# Minibinder design against a Gimesia sigma factor

The target was a sigma-70 family RNA polymerase sigma factor from Gimesia.

Target sequence: MSVSVRLLISQFTTIGDGMNDESEIPLSDDEFLELIQKCQAGDPMAGEEFFRRYNPHLKRCIRRYLTSPALRVIYDSNDIMNSVLRRFWGRKEDITFSNFLEFQAYMSQIVQNRIKQANIKLCNELSARRKLNGAGDELRDISENELAQELIIRVRENLTEEEWKLFEEVKLKNKSFVEIAAKSEVGEDAIRKRFNKIYEKIKIRVGVDDLL

Starting binder: MTLEEAARAYYREKGGPENFFAVYFYVYQYLKEEEGIPDSEASEKAFSFARFYAEAYKEEEEKRKNQ

Here is the predicted structure of the unmutated complex.
């Protein structure tokens, strides 16, 4: 069954379907509570309405707090958004809210906590690595530049020379897949697939697991 | 086949309703990992796919209630 589903998805064309409809009509508190209850019950139309109404708010919140250049080396805004949504909708316990503002504050706290924990975990891994290499115990708050530098080093340690060259061109030199393909013997689609495999490997080996 | 046609075929294969977020996350990951689609495009397409899936569910629920 899942194999036939993969084949169905792989067969559709890449028609740009930017019909992500944002709703700006506020819900009353009772309507909001009902919407959340329907989502918790698994109603697909309620899930669509929730995602449509609140996705832009979540993305703005993420952009406000995901200011670290270091985290941007490893993650993009949709990675964070999907991690937050998985944590919220993957809970076994239903959470009740009195109104939309209380819900928004809760979601904002999840976003802030995820970003904070990602920074702390990466800093702790750096601290543990420095300690194993005989560095002193004078670790202090790691600056954004120091964290980014250490993450780039860790990325390089997890890649072959060929993989590193591609990562560097895409993430550090901001070259497009078209530009890279124009200077190689392989097509743009092959370059894109190679980069995506590298990027997912990096998120597993260098990123924080509970964001995925 | 169009994105809508694929989503409606997926609904028929699945045999019933599925959580909107599960459909979204599955397609989003598939587009990024298997097709190499850039992140923002994968997110937009996955959302549209899940929306068409939800519409198929709504239509089938309306038919069931009118029988």
């Amino acid at each position: 069954m899942s194999v036939s589903v993969r084949l169905l998805i792989s067969q559709f064309t890449t028609i740009g379907d930017g019909m992500n409809d944002e709703s700006e009509i506020p819900l009353s508190d009772d309507e909001f509570l009902e919407l959340i209850q329907k989502c918790q019950a698994g109603d697909p139309m309620a899930g669509e309405e929730f995602f449509r109404r609140y996705n832009p708010h979540l993305k703005r919140c993420i952009r406000r707090y995901l200011t670290s250049p270091a985290l941007r080396v490893i993650y993009d805004s949709n990675d964070i958004m999907n991690s937050v949504l998985r944590r919220f909708w993957g809970r076994k316990e239903d959470i009740t809210f009195s109104n939309f503002l209380e819900f928004q504050a809760y979601m904002s706290q999840i976003v802030q906590n995820r970003i904070k924990q990602a920074n702390i975990k990466l800093c702790n891994e750096l601290s543990a690595r420095r300690k194993l290499n005989g560095a002193g115990d004078e670790l202090r708050d790691i600056s954004e530049n120091e964290l980014a530098q250490e993450l780039i080093i860790r990325v390089r340690e997890n890649l072959t020379e060929e993989e590193w060259k591609l990562f560097e061109e895409v993430k550090l030199k901001n070259k497009s897949f078209v530009e890279i393909a124009a200077k190689s013997e392989v097509g743009e689609d092959a370059i894109r697939k190679r980069f995506n495999k590298i990027y997912e490997k990096i998120k597993i080996r260098v990123g924080v697991d509970d964001l995925l | 086949m169009t994105l809508e046609e694929a989503a409606r075929a997926y609904y028929r294969e699945k045999g019933g309703p599925e959580n909107f977020f599960a459909v979204y996350f599955y397609v989003y990951q598939y587009l990024k990992e298997e097709e190499g689609i850039p992140d923002s495009e994968a997110s937009e397409k996955a959302f549209s796919f899940a929306r068409f899936y939800a519409e198929a569910y709504k239509e089938e629920e309306e038919k069931r209630k009118n029988q």

All structures and binding effects were predicted from modelled interfaces, and none was measured.

## 1. Ser48→Glu

The first mutant carried Ser48→Glu and was predicted to bind about as tightly as the starting design. Binder Ser48, in helix 3, only grazed target Asp17 and Met19, and glutamate stayed similarly marginal beside Asp17 and Gly18. Small contact shifts elsewhere brought no net gain, so the starting design remained the current lead.

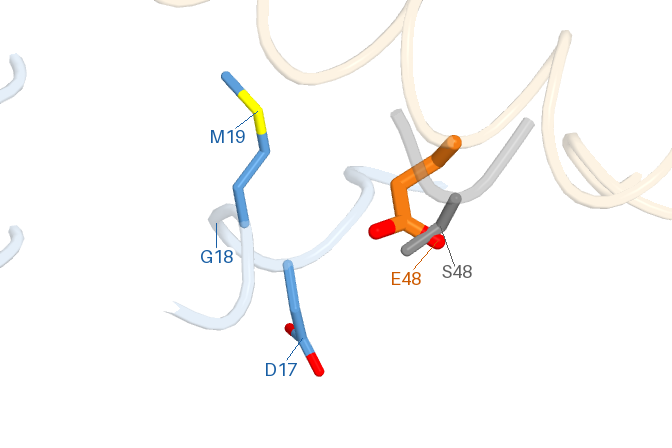
Ser48→Glu near target Asp17, Gly18 and Met19, with the old side chain in gray, the new one in orange and target residues in blue. The close-ups each come from a single predicted structure, whose polar contacts are dashed; the text follows the consensus of the predictions, so the two can differ.

## 2. Gln29→Glu

Predicted binding by the Gln29→Glu mutant surpassed that of the current lead. In binder helix 2, glutamine had hardly reached target Arg86, whereas glutamate formed a salt bridge with it. Adding a complementary charge at nearly the same size probably explained the gain. Binder Tyr24 also came to rest against target Asn82, though a backbone hydrogen bond at the binder's N-terminus was lost. This mutant became the current lead.

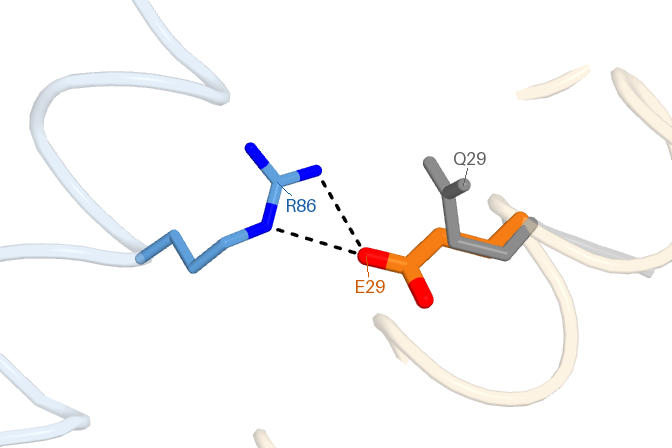
Gln29→Glu beside target Arg86, with the previous binder superposed on the new pose.

## 3. Glu18→Val

For the Glu18→Val mutant, the computed strength of binding persisted. Either side chain at this binder loop position only skimmed target Pro44, so trading a charge for a hydrophobic group apparently had little to act on. The change was not kept.

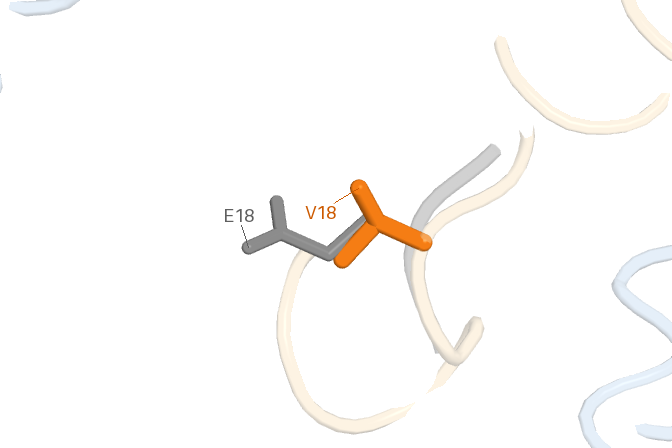
Glu18→Val, with no target residue near enough to be drawn.

## 4. Phe47→Tyr

According to the prediction, Phe47→Tyr made the binder better at holding the target. The phenylalanine in binder helix 3 had lain against target Met19, Glu48 and Phe51. Tyrosine gave up Met19 but kept the rest of this packing and hydrogen-bonded to Glu48. Its hydroxyl likely suited a site where an aromatic surface bordered a carboxylate. The change was carried forward.

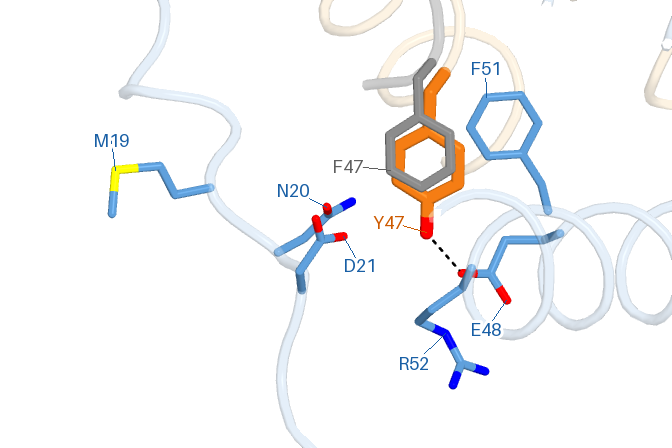
Phe47→Tyr among target residues including Met19, Glu48, Phe51 and Arg52.

## 5. Phe21→Leu

Binding was modelled for Phe21→Leu, which hurt it severely. Binder Phe21, in helix 2, had nestled among target Phe50, Phe51 and Trp89. Leucine still met Phe51 and Trp89 but lost Phe50. Hydrophobicity alone seemed insufficient in this aromatic pocket, which probably needed the reach and flat face of a ring. Phe21 was retained.

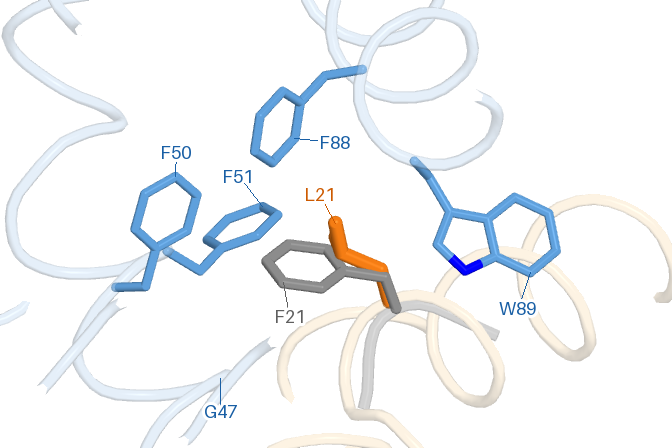
Phe21→Leu with target residues including Phe50, Phe51 and Trp89.

## 6. Glu41→Arg

The Glu41→Arg change was neutral with respect to predicted affinity. Glu41, in binder helix 3, had no lasting contact with the target, and arginine merely brushed target Thr14. With no charged partner engaged, reversing the charge seemed to matter little, and the current lead stood.

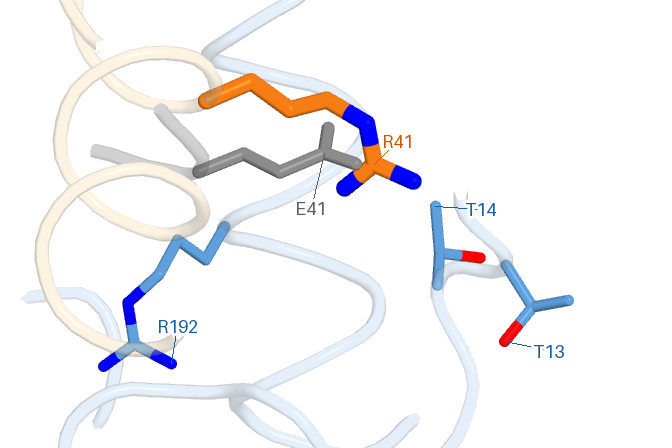
Glu41→Arg near target Thr13, Thr14 and Arg192.

## 7. Asn19→Pro, Asp39→Ser and Lys45→Leu

This mutant combined Asn19→Pro, Asp39→Ser and Lys45→Leu, and was predicted to be a tighter binder than the current lead. In the binder loop, Asn19 had scarcely met target Cys39, while proline settled against target Gly42. In helix 3, Asp39 had formed a salt bridge with target Lys203 but sat close to the like-charged target Asp79. Serine exchanged both for a hydrogen bond to Asp79.

Further along that helix, Lys45 had only grazed target Thr14, whereas leucine packed against Thr14 and Phe12. Binder Phe21 also gained contact with target Leu85. Relief of repulsion and added nonpolar packing were both plausible causes, but no change was tested alone. All three were carried forward.

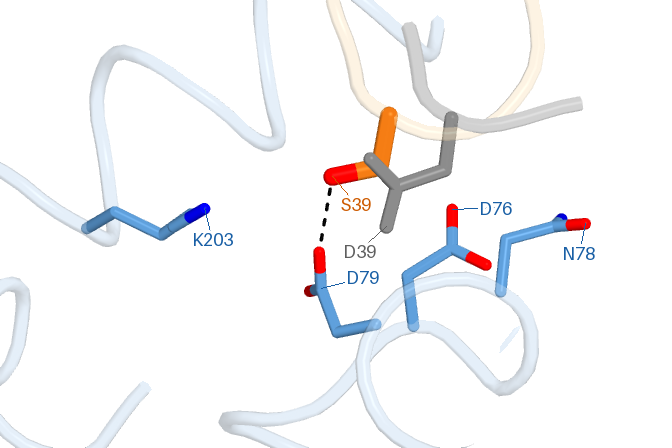
Asp39→Ser beside target Asp76, Asn78, Asp79 and Lys203.

## 8. Ser48→Glu

Predicted binding by the Ser48→Glu mutant, now made on the updated binder, resembled that of the current lead. Serine and glutamate each made only glancing contact with target Asp17. Binder Arg51 lost its salt bridge to that aspartate, perhaps because of the added negative charge nearby, yet at no clear cost. Ser48 stayed.

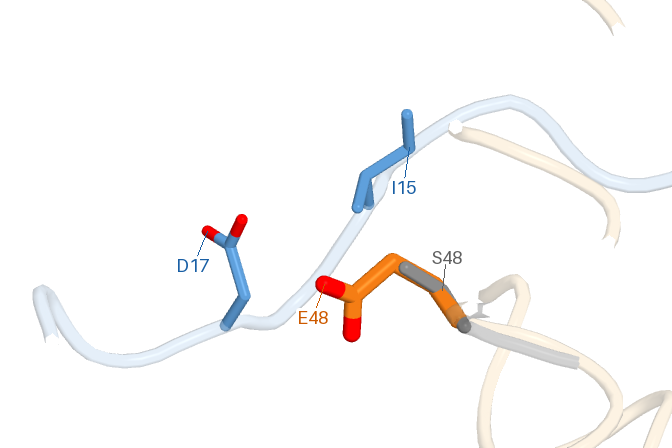
Ser48→Glu near target Ile15 and Asp17.

## 9. Tyr26→Pro

For the Tyr26→Pro mutant, the computed strength of binding grew. In the current lead, Tyr26 of binder helix 2 had no consistent target contact. Proline packed against target Met1, as did binder Tyr30, and binder Phe25 shifted from target Asn82 to Trp89. Binder Phe20 lost contact with target Pro44, and binder Ser43 lost a hydrogen bond to Asn82.

Proline usually strains a helix, and here it may have reseated helix 2 slightly, but these mixed contact changes did not clearly explain the gain. The mutant became the current lead.

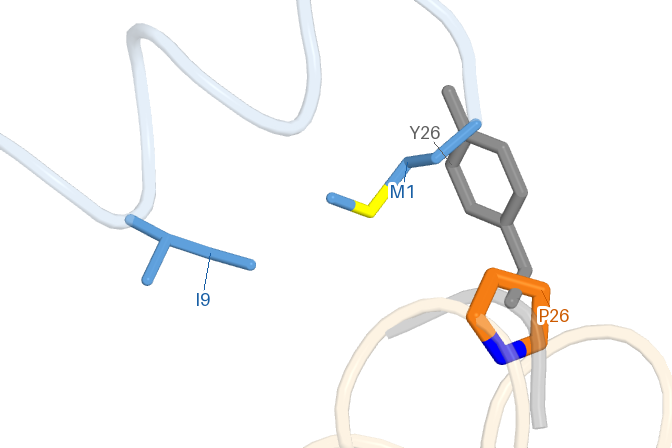
Tyr26→Pro beside target Met1 and Ile9.

## 10. Phe21→Arg

According to the prediction, Phe21→Arg made the binder worse at holding the target. Binder Phe21 by now touched target Cys39, Phe50, Phe51, Leu85 and Trp89. Arginine hydrogen-bonded to the Cys39 backbone but kept only the packing on Trp89, while binder Pro19 and Phe25 both lost that tryptophan. Like leucine, arginine apparently could not fill the pocket as a ring did, and its charge was a poor match for the nonpolar lining. The change was dropped.

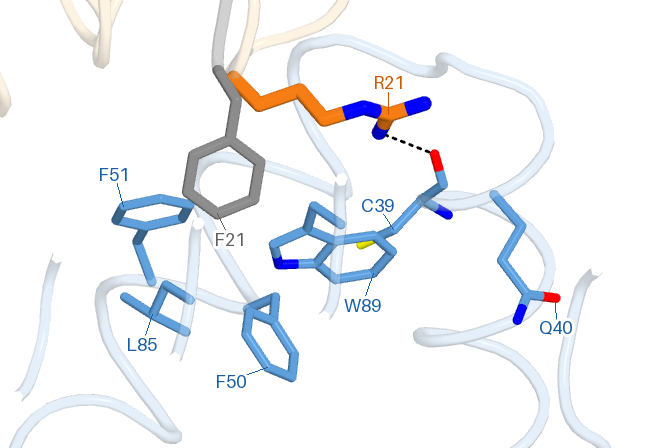
Phe21→Arg among target residues including Cys39, Phe50, Phe51, Leu85 and Trp89.

## 11. Pro17→Trp, Tyr24→Val and Phe52→Asn

Binding was modelled for Pro17→Trp, Tyr24→Val and Phe52→Asn together, which hurt it greatly. The mutant could not be placed on the target with confidence, so its new contacts were unknown. Previously, binder Tyr24 in helix 2 had packed against target Phe51 and Asn82 and hydrogen-bonded to the latter. Binder Pro17 in the loop and Phe52 in helix 3 had only skimmed target Pro44 and Asp17, respectively.

Losing the tyrosine was a plausible cause, but the other changes could have disturbed the binder's fold, and the effects could not be separated. None was kept.

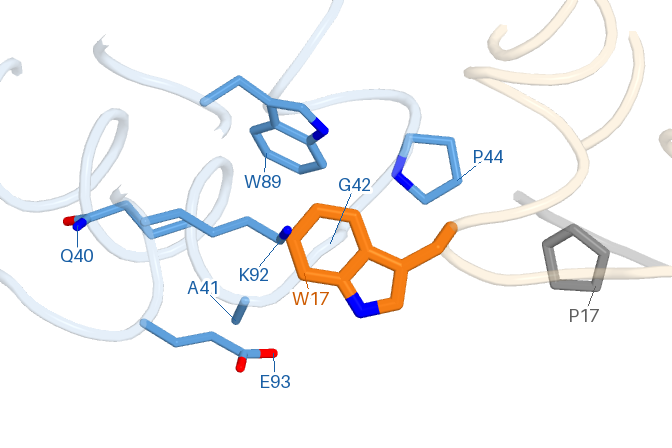
Pro17→Trp near target residues including Gly42, Pro44 and Trp89, with the mutant superposed on the earlier design's pose.

## 12. Tyr28→Phe

The Tyr28→Phe change left predicted affinity about the same. Both rings packed against target Asn82 from binder helix 2, suggesting that the hydroxyl was dispensable here. Added packing elsewhere, including binder Leu31 on target Ile9, gave no clear advantage, and Tyr28 was retained.

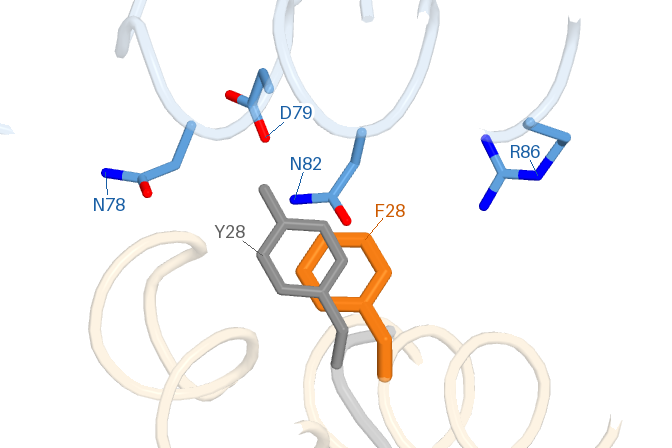
Tyr28→Phe near target Asn78, Asp79, Asn82 and Arg86.

## 13. Phe20→Thr

The Phe20→Thr mutant was predicted to be a far looser binder than the current lead. Binder Phe20, in helix 2, had covered target Gly47, Glu48 and Phe51. Threonine stayed against Gly47 and Glu48 and hydrogen-bonded to the target backbone at Pro44 and Glu48, but no longer reached Phe51. Binder Ala54 also lost target Pro44. The new polar contacts apparently could not replace the ring's broad packing, and the change was discarded.

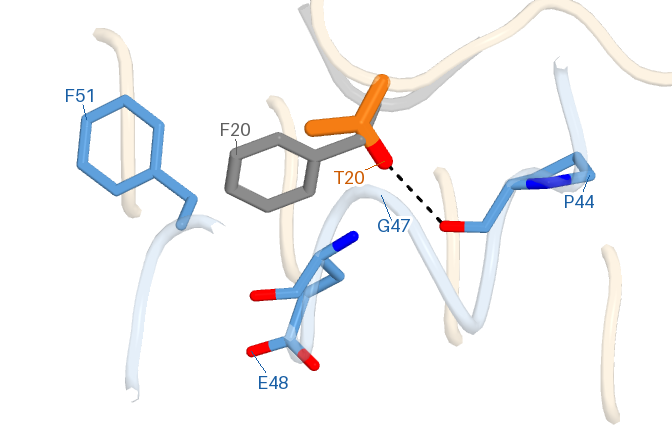
Phe20→Thr with target Pro44, Gly47, Glu48 and Phe51.

## 14. Glu13→Gln

Predicted binding by the Glu13→Gln mutant resembled that of the current lead. Glu13, in binder helix 1, had hydrogen-bonded to target Ser4, while glutamine found no stable partner. Binder Val27 also slipped off target Ile9. Both contacts seemed to contribute little, and the current lead was unchanged.

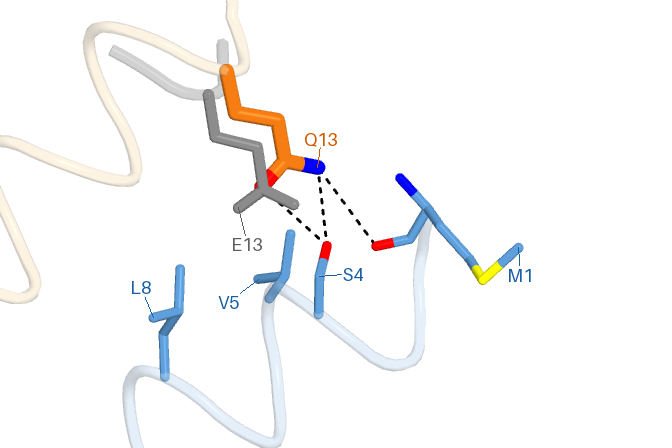
Glu13→Gln near target Met1, Ser4, Val5 and Leu8.

## 15. Tyr57→Phe

For the Tyr57→Phe mutant, the computed strength of binding held steady. Either ring in binder helix 3 rested on target Pro44, a contact that needed no hydroxyl. Extra packing elsewhere, including binder Phe25 on target Asn82, did not shift the outcome. Tyr57 stayed.

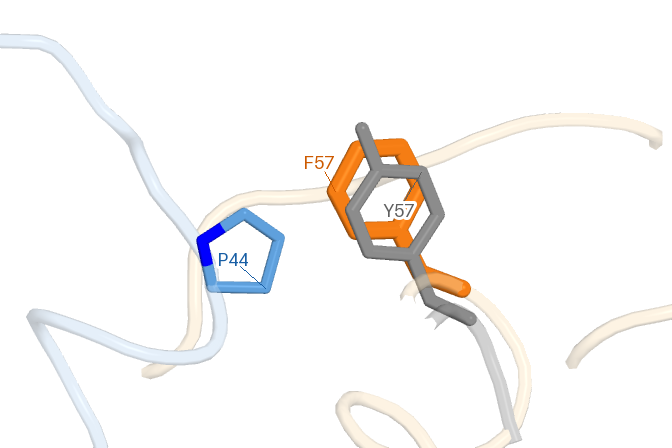
Tyr57→Phe beside target Pro44.

## Final design

The best design was mutant 9, which carried Asn19→Pro, Tyr26→Pro, Gln29→Glu, Asp39→Ser, Lys45→Leu and Phe47→Tyr. It was predicted to bind far better than the starting design, with a confidently modelled interface.

Final binder: MTLEEAARAYYREKGGPEPFFAVYFPVYEYLKEEEGIPSSEASELAYSFARFYAEAYKEEEEKRKNQ

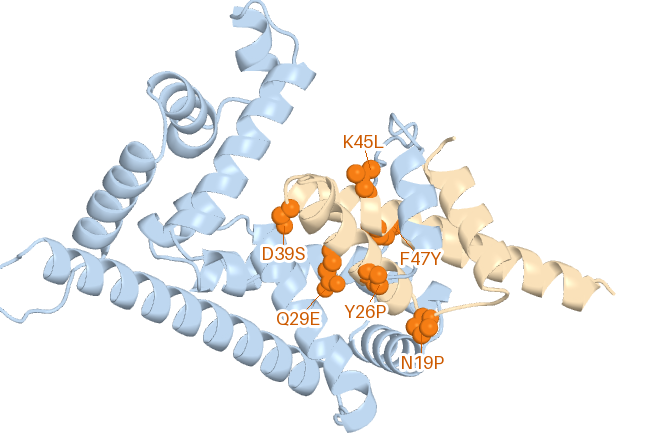
The final complex, with the target in pale blue, the binder in pale orange and side chains that differ from the start as orange spheres.

## What the predictions favored

The predictions favored aromatic rings at binder positions 20 and 21, with Phe20 over target Gly47, Glu48 and Phe51, and Phe21 in the pocket lined by target Phe50, Phe51, Leu85 and Trp89. Binder Tyr24 and Phe25 extended this patch, although neither was changed alone. Around it, the predictions favored an acid at binder position 29 facing target Arg86, and a tyrosine at 47 that both packed and hydrogen-bonded to target Glu48.

Proline at binder position 26, by target Met1, was also favored, for less clear reasons. Binder Pro19, an uncharged Ser39 beside target Asp79 and a nonpolar Leu45 were supported only as a set. The changes tried at binder positions 13, 18, 41 and 48, and removal of the hydroxyl at 28 or 57, made little predicted difference. The main thing to avoid was replacing the central rings with smaller, polar or charged side chains, even ones that offered new hydrogen bonds.